Designing an antibody against PaaY

The target is the phenylacetic acid degradation protein PaaY from Rhodobacterales: MRGDFGRIVIGDGANVQDNCIIHSFPGRDAVVESDGHIGHGAILHGCTVGRNALVGMNSVIMDGVELGAESIVGAQAFVRGETVIPPRSMVVGSPAKVIREVSEKEIAWKTRGTAEYQQLARDCLAGLTPVEPLKAVEANRPGMAASDVVSIQEARRTSS

The starting antibody Fv, numbered sequentially along each chain, is: VH: QVQLQQSGAELMKPGASVKISCKATGYFYTNLDIAWVKQRPGHGLEWIGEIDLDDGETNYNEKFKGKATFTADTSSNTAYMQLSSLTSEDSAVYYCARSYEGVHIFNYWGQGTTLTVSS VL: DIQMTQTTSSLSASLGDRVTISCRASQDIKKKLNWYQQKPDGTVKLLIYYSDTLRSGVPSRFSGSGSGTDYSLTISNLEQEDIATYFCQQDKELPVTFGGGTKLEIK

Structure prediction before any mutation:
Amino acid sequence: MRGDFGRIVIGDGANVQDNCIIHSFPGRDAVVESDGHIGHGAILHGCTVGRNALVGMNSVIMDGVELGAESIVGAQAFVRGETVIPPRSMVVGSPAKVIREVSEKEIAWKTRGTAEYQQLARDCLAGLTPVEPLKAVEANRPGMAASDVVSIQEARRTSS
Amino acid sequence: QVQLQQSGAELMKPGASVKISCKATGYFYTNLDIAWVKQRPGHGLEWIGEIDLDDGETNYNEKFKGKATFTADTSSNTAYMQLSSLTSEDSAVYYCARSYEGVHIFNYWGQGTTLTVSS
Amino acid sequence: DIQMTQTTSSLSASLGDRVTISCRASQDIKKKLNWYQQKPDGTVKLLIYYSDTLRSGVPSRFSGSGSGTDYSLTISNLEQEDIATYFCQQDKELPVTFGGGTKLEIK
């Protein structure tokens, strides 16, 4: 039984959106460090997601990847195993490549989006009644569409 | 479990050529760069250059152009470095090291290959 | 080419000590600085990348710091297994270059 899975560690302020799969195994924990943001449908397989990093929707991060702090993995990226990716890396493609550094504006956009999700989660917890389990994480999706939080492409275009 | 296994020590005469191999095992993925590094006592570590195991693209340190030639066998995940016109200055330990394409952080190293060039 | 300088070629310390190994670049390398450990048997391992990011599986007594041109590796609570030569390396631009190494010995 103990040999079936390693540990799954989710740091403070991290969020994991709908339909994600996080898998660990003996000797290889799955770690999402503080303020890590894991997009819908992403698969994390025995890897470390650094502080304040963004993992795009439906991306796959394989065993032994160390994704550096404040990095952004593009949607549907496939990050091959046993890879060390430095902080502030923009990682895209299948198989993924580091194509450039993440800009200060992109980090600010990601940080604000994560902060709004964290605030929505606190607001949902404050409103809970102890009856049935609630999907507080899923309640956040409409807020991103209705606030001054925009997609990374729109944020980059507006700020350039 | 990525491992880089290098060929064994070489004893060579001046003027000869030698070929050192580096076999990558573990994950069999594309987009692997194999770098070559020279270590002599008193000279520290010197980056010779690199080869992409997928497409064979090479990048040489200008200092080693004409001395080192890189090739690769993608079917066996093996990189090769040939050193030509050997002199005593080529006596060193040679390492291969792996990084992700476009990222020069060497997260796995071979065991080293000692080359001795003497008359 | 960017020159990497480790002015201390050899350093002696006692078990349990805190030691700091310095590395200086000839120009701003924007934290693109990695640290490697070479054991006496020749084995080389990555310890730290991007100035201060600890490689997974490396003991937490290792830490890195620095920016611009000045960088350091710190080992707290020195252990026997830490006997090695330590190299810094810049990856800001090609050719990548290494420091001359700092050999750590236990006295």
């Amino acid at each position: 039984m103990r040999g079936d899975f390693g540990r799954i560690v989710i740091g403070d302020g991290a969020n994991v959106q709908d339909n994600c799969i996080i898998h660990s195994f003996p000797g290889r924990d799955a770690v999402v460090e503080s303020d890590g943001h894991i997009g819908h449908g992403a698969i994390l397989h025995g890897c470390t997601v650094g502080r304040n990093a963004l993992v795009g929707m439906n991306s796959v991060i394989m065993d032994g990847v160390e994704l550096g702090a404040e990095s952004i993995v593009g949607a549907q990226a496939f990050v091959r195993g046993e890879t060390v990716i430095p902080p502030r890396s923009m990682v895209v493609g299948s198989p993924a490549k580091v194509i450039r550094e993440v800009s200060e504006k992109e980090i600010a956009w990601k940080t604000r989006g994560t902060a709004e999700y964290q605030q929505l989660a606190r607001d949902c917890l404050a409103g809970l009644t102890p009856v049935e389990p609630l999907k507080a994480v899923e309640a956040n999706r409409p807020g991103m569409a209705a606030s001054d939080v925009v997609s990374i492409q729109e944020a980059r275009r507006t700020s350039s | 479990q990525v491992q880089l296994q290098q060929s064994g020590a070489e004893l060579m005469k001046p003027g000869a050529s030698v070929k050192i191999s580096c076999k990558a095992t573990g994950y069999f993925y594309t987009n692997l760069d194999i770098a070559w590094v020279k270590q002599r006592p008193g000279h520290g570590l010197e980056w010779i250059g690199e080869i992409d195991l997928d497409d064979g693209e090479t990048n040489y340190n200008e200092k080693f152009k004409g001395k080192a030639t890189f090739t690769a066998d993608t079917s066996s995940n093996t990189a090769y470095m040939q050193l030509s016109s050997l002199t005593s200055e080529d006596s060193a330990v040679y390492y291969c090291a792996r990084s992700y394409e476009g990222v020069h952080i060497f997260n796995y190293w071979g065991q080293g290959t000692t080359l001795t060039v003497s008359s | 080419d960017i020159q990497m300088t480790q002015t201390t070629s050899s350093l002696s310390a006692s078990l349990g000590d805190r030691v700091t190994i310095s590395c200086r670049a000839s120009q701003d390398i924007k934290k693109k600085l990695n640290w490697y450990q070479q054991k006496p048997d020749g084995t080389v391992k990555l310890l730290i990348y991007y100035s201060d990011t600890l490689r997974s599986g490396v003991p937490s007594r290792f830490s890195g710091s620095g920016s611009g041109t000045d960088y350091s590796l710190t080992i707290s609570n020195l252990e026997q297994e830490d006997i090695a030569t330590y190299f810094c390396q810049q990856d800001k631009e090609l050719p990548v270059t290494f420091g001359g190494g700092t050999k750590l010995e236990i006295k």

Every structure and every change in binding described here is a model's prediction, not a measurement.

We begin with heavy p.Leu32Asp + p.Tyr108Lys. Leu32, in CDR-H1, only grazes target Arg80, while Tyr108, in CDR-H3, hydrogen-bonds to target Glu82. In this variant, the predicted interaction with the target is strengthened, and it becomes our reference, the design we build on. Asp32 forms a salt bridge with target Arg80, whereas Lys108 finds no lasting partner. Placing an acid beside the arginine plausibly helps, though the two mutations are not tested apart.

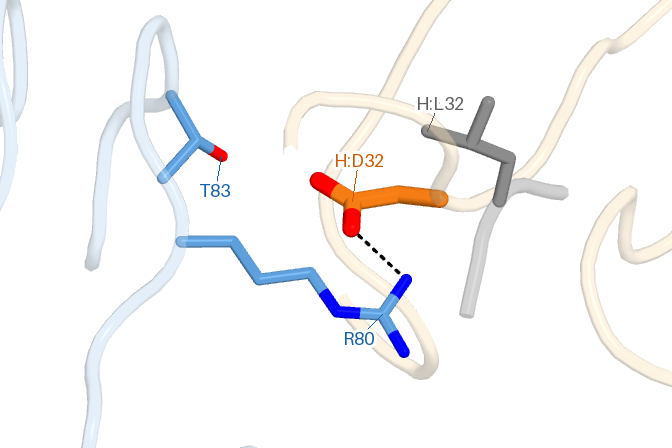
Heavy p.Leu32Asp beside target Arg80 and Thr83, with the old side chain in gray, the new one in orange and target residues in blue. Only one of the repeated predictions is pictured each time, with dashes for its possible hydrogen bonds; a bond that most other predictions lack is treated as absent in the text.

Next comes heavy p.Tyr29His + p.Asn107Leu with light p.Tyr49Arg. Heavy Tyr29 rests against target Phe78 and shares a backbone hydrogen bond with target Gly81, and heavy Asn107 bonds to the backbone of target Glu82. Light Tyr49, a framework residue, hydrogen-bonds to target Glu66 and leans on target Val84. Predicted binding is far weaker, so the reference stands. The model cannot place the antibody reliably, leaving no new contacts to read. Losing two aromatic rings from nonpolar neighbours may be the cost, but any of the three mutations could be responsible.

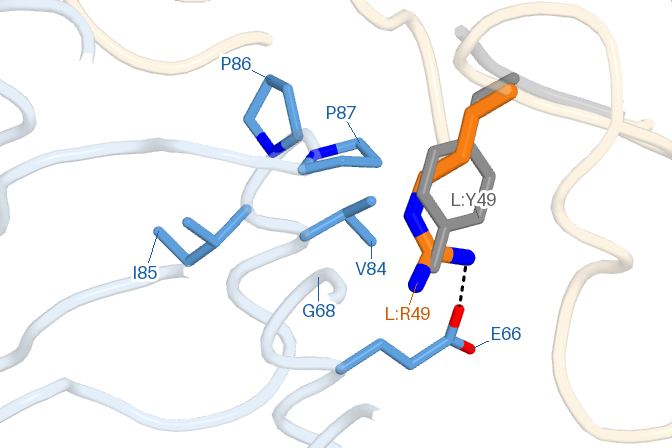
Light p.Tyr49Arg with target Glu66, Val84, Pro86 and Pro87.

Now take heavy p.Arg98Asn + p.Asn107Tyr with light p.Ser56Gly. Heavy Arg98 bonds to the backbone of target Gly81 and Glu82, heavy Asn107 to that of Glu82, and light Ser56 lies against target Glu66, bonding through its backbone. The prediction shows essentially no change in affinity, and we keep the reference. Asn98 lets go, and heavy Tyr27 and Tyr29 lose some packing, but Tyr107 spreads across target Glu82, Thr83 and Val84, perhaps compensating. Gly56 keeps the backbone bond, which needs no side chain.

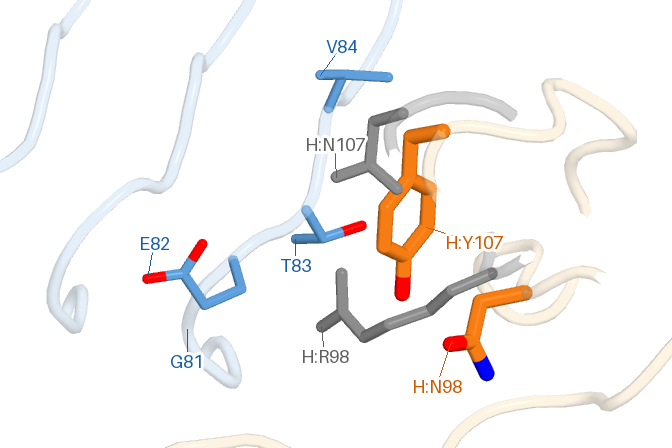
Heavy p.Arg98Asn + p.Asn107Tyr with target Gly81, Glu82, Thr83 and Val84.

Heavy p.Asn31Ser + p.Asp32Leu changes two neighbours that hold target Arg80, Asn31 by a backbone hydrogen bond and Asp32 by its salt bridge. The pair is predicted to be strongly affinity-reducing and is dropped. No trustworthy complex emerges. Removing the acid may contribute, yet the starting antibody docks with leucine here, so that is unlikely to be the whole explanation.

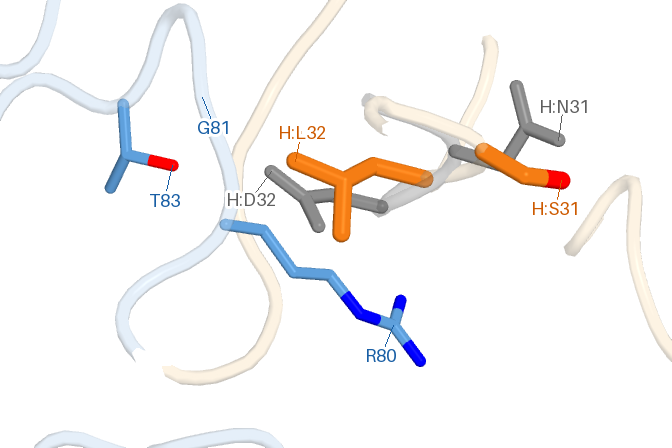
Heavy p.Asn31Ser + p.Asp32Leu near target Arg80, Gly81 and Thr83.

The following step combines heavy p.Asp54Ile with light p.Tyr49Gln. Asp54, in CDR-H2, makes another salt bridge to target Arg80, and Tyr49 touches target Glu66 and Val84. The modelled interaction is greatly weakened, and the reference holds. Again the binding geometry is uncertain. Both variants lacking light Tyr49 fare badly, suggesting that its combination of ring and hydroxyl matters, although an isoleucine beside the target's arginine could also hurt.

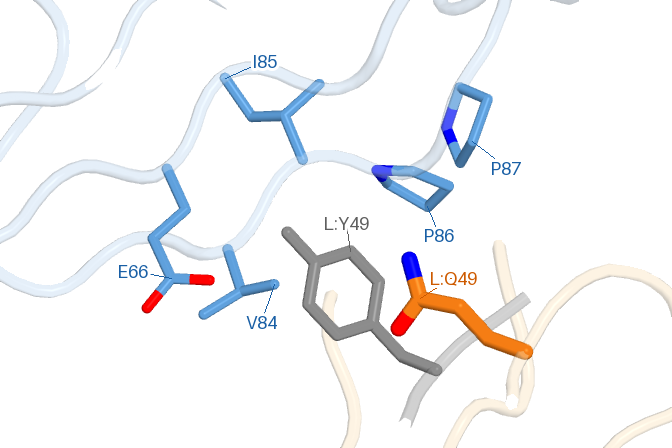
Light p.Tyr49Gln with target Glu66, Val84, Pro86 and Pro87.

We turn to CDR-H3 with heavy p.Ser99Phe + p.Tyr100Arg + p.Val103Leu. Ser99 brushes target Thr83. Tyr100 covers target Thr83, Ile85, Ala96 and Val98 and bonds to the Ala96 backbone, while Val103 sits on target Pro86 and Val98. Expected binding is about the same, so nothing carries forward. Phe99 makes no stable contact, and Leu103 does what valine did. Arg100 keeps target Thr83 and bonds to the target's Gly81 backbone, but approaches the like charge of target Arg80. Heavy Asp32 loses its salt bridge, while heavy Glu101 gains one with target Arg80 and heavy Arg98 with target Glu82. These exchanges may roughly cancel.

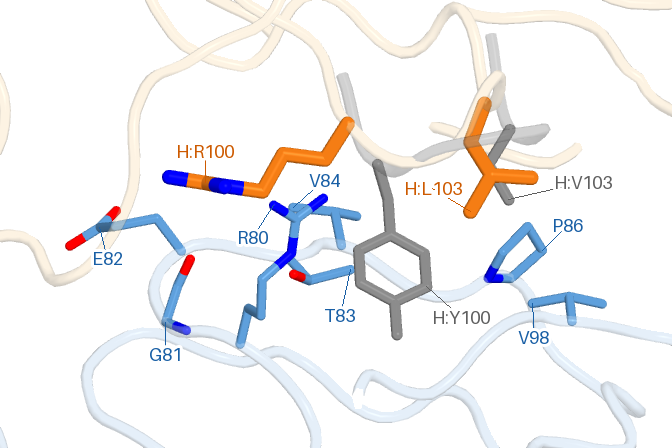
Heavy p.Tyr100Arg + p.Val103Leu with target Arg80, Gly81, Thr83, Pro86 and Val98.

Consider heavy p.Tyr100Met with light p.Ser56Asn. Tyr100 occupies that largely nonpolar patch around target Ile85, and Ser56 adjoins target Glu66. The model predicts a gain in affinity, and this becomes the reference. Met100 gives up the hydrogen bond but keeps the packing and extends it to target Lys97. Asn56 retains its hold on target Glu66 and adds a hydrogen bond to target Thr48. Elsewhere, heavy Lys108 now forms a salt bridge with target Glu82, and heavy Val2 and Glu101 gain backbone bonds to target Glu82 and Val98, respectively. The benefit may come from this wider settling of the interface, and neither mutation can claim it alone.

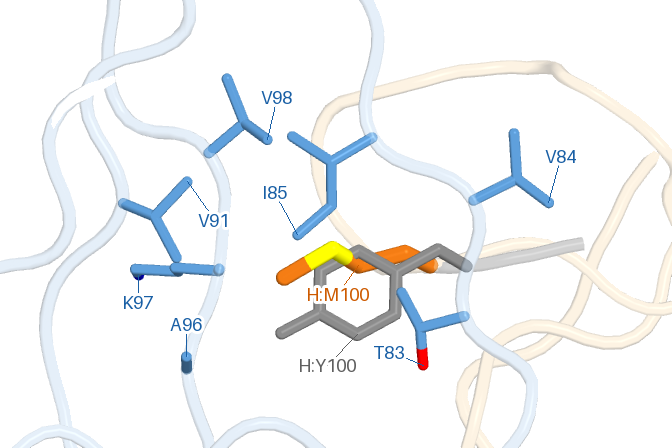
Heavy p.Tyr100Met among target Thr83, Ile85, Ala96, Lys97 and Val98.

Heavy p.Asp54Glu + p.Glu101Pro alters two acids. Asp54 pairs with target Arg80, while heavy Glu101 packs and pairs with target Lys97 and bonds backbone to backbone with target Val98. The combination is computed to be roughly affinity-neutral, and the reference stays. Glu54 merely skims target Pro95, Pro101 keeps the packing and backbone bond, and heavy Asn31 settles against target Arg80. Both salt bridges disappear, so neither seems essential, perhaps because water competes for surface charges.

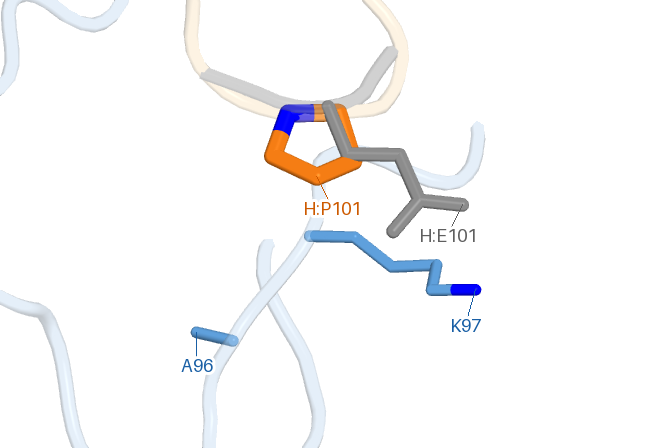
Heavy p.Glu101Pro beside target Ala96 and Lys97.

Then we have heavy p.Arg98Asn with light p.Arg55Asn. Arg98 grips the backbone of target Gly81 and Glu82, and Arg55, in CDR-L2, makes a salt bridge with target Glu66 and touches target Val84. The predicted interaction is severely weakened, and we set the variant aside. It yields no dependable docking. Asn98 is tolerated in the earlier variant with heavy Tyr107, so the trouble may be the absence of that support, the short Asn55, or both arginines leaving an acidic surface at once.

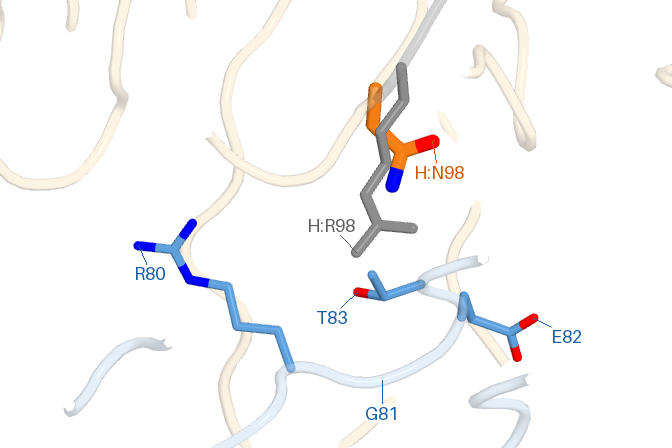
Heavy p.Arg98Asn near target Arg80, Gly81, Glu82 and Thr83.

In heavy p.Met100Gly + p.Glu101Pro, the outgoing methionine spans the patch from target Thr83 to Val98, and the outgoing glutamate engages target Lys97 and Val98. Modelled binding is much the same, leaving the reference in place. Gly100 scarcely reaches target Thr83, while Pro101 again keeps the packing and backbone bond. Heavy Arg98 gains packing on target Glu82, and heavy Tyr29 leaves target Phe78. The contacts do not explain why losing methionine costs so little, which cautions against crediting it with the earlier gain.

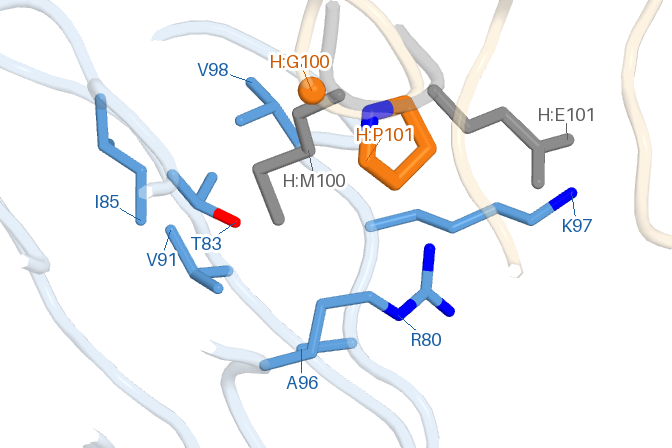
Heavy p.Met100Gly + p.Glu101Pro with target Thr83, Ile85, Ala96, Lys97 and Val98.

Now look at heavy p.Asn31Tyr + p.Phe106Tyr with light p.Arg55His. Asn31 bonds through its backbone to target Arg80, Phe106 has no regular target partner, and Arg55 contacts target Glu66 and Val84. We see no real change in predicted affinity and retain the reference. Tyr31 preserves the backbone bond, Tyr106 remains unengaged, and heavy Met100 slips off target Val98. His55 touches and hydrogen-bonds to target Glu66, suggesting that a hydrogen bond can stand in for the salt bridge.

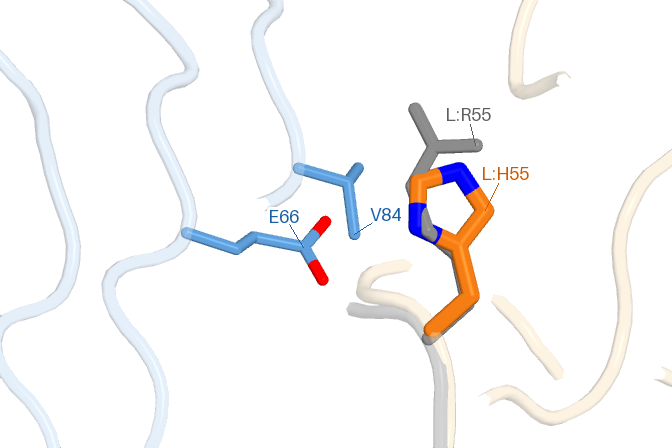
Light p.Arg55His with target Glu66 and Val84.

Heavy p.Asn31Tyr + p.Glu101Pro revisits the residues facing target Arg80 and Lys97, respectively. The model rates it about affinity-neutral, and it is not adopted. Tyr31 adds packing on target Arg80, and Pro101 again loses only the salt bridge. Both keep their backbone bonds, which may be why such different side chains are accepted.

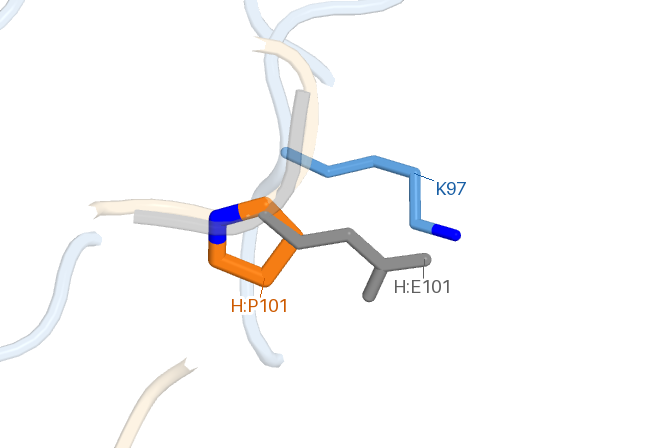
Heavy p.Glu101Pro against target Lys97.

Another step joins heavy p.Tyr27Gln + p.Lys108Asn with light p.Lys32Tyr. Heavy Tyr27 rests on target Gly81, heavy Lys108 pairs with target Glu82, and light Lys32, in CDR-L1, pairs with the target's own Glu101. The computed interaction is weakened, so the reference remains. Gln27 bonds to the target's Gly81 backbone, and Asn108 and Tyr32 reduce their salt bridges to hydrogen bonds, with Tyr32 adding some packing. Contacts with target Val84, Pro86 and Val98 also loosen. Less charge complementarity and poorer packing together could account for the loss.

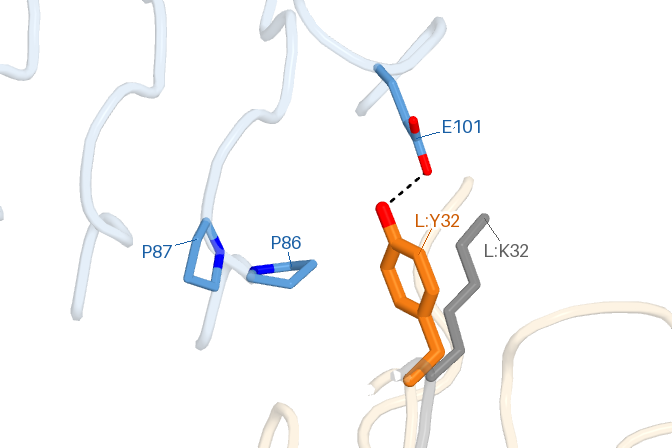
Light p.Lys32Tyr with target Pro86, Pro87 and Glu101.

Take heavy p.Asn31Tyr with light p.Arg55His + p.Asp91Ala. Asn31 bonds to target Arg80, Arg55 engages target Glu66 and Val84, and Asp91, in CDR-L3, has no persistent target contact. Predicted binding is stronger, giving us a new reference. Tyr31 only just reaches target Arg80, His55 hydrogen-bonds to target Glu66, Ala91 stays unengaged, and heavy Glu101 loses its backbone bond. These contacts do not explain the gain. Since Tyr31 and His55 together are neutral alongside heavy Tyr106, an indirect effect of removing the light-chain acid is plausible, but unproven.

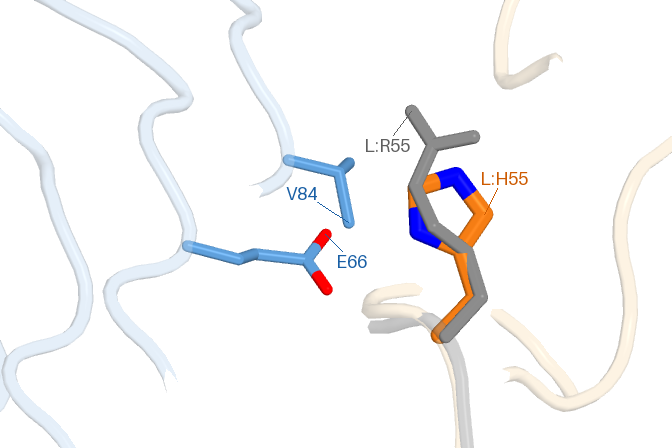
Light p.Arg55His beside target Glu66 and Val84.

This is the best design overall, carrying heavy p.Asn31Tyr + p.Leu32Asp + p.Tyr100Met + p.Tyr108Lys and light p.Arg55His + p.Ser56Asn + p.Asp91Ala. It is predicted to bind far better than the start, with moderate confidence in the modelled interface.

Its sequence is: VH: QVQLQQSGAELMKPGASVKISCKATGYFYTYDDIAWVKQRPGHGLEWIGEIDLDDGETNYNEKFKGKATFTADTSSNTAYMQLSSLTSEDSAVYYCARSMEGVHIFNKWGQGTTLTVSS VL: DIQMTQTTSSLSASLGDRVTISCRASQDIKKKLNWYQQKPDGTVKLLIYYSDTLHNGVPSRFSGSGSGTDYSLTISNLEQEDIATYFCQQAKELPVTFGGGTKLEIK

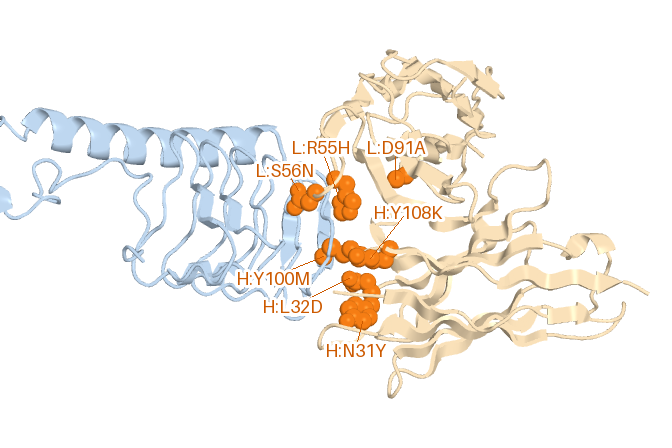
The final complex, with the target in pale blue, the antibody in pale orange and side chains that differ from the start as orange spheres.

So what does PaaY want from a binder? The predictions favor complementary charges: an acid at heavy 32 facing target Arg80, supported by heavy Asp54, and lysines at heavy 108 and light 32 facing target Glu82 and Glu101. They favor hydrogen-bond donors at heavy 98 and 107 for the target's Gly81 and Glu82 backbone, and light Tyr49, His55 and Asn56 around target Glu66, with the asparagine also reaching target Thr48. Between these polar sites, target Val84, Ile85, Pro86, Pro87 and Val98 take nonpolar or aromatic partners at heavy 100, 103 and 105 and light 49 and 50, although heavy 100 is forgiving, as is heavy 101.

Because the mutations come in groups, the warnings apply to combinations. The predictions argue against variants that replace light Tyr49, exchange heavy 31 and 32 for serine and leucine, or remove heavy Arg98 with light Arg55, and less sharply against giving up both lysines along with heavy Tyr27.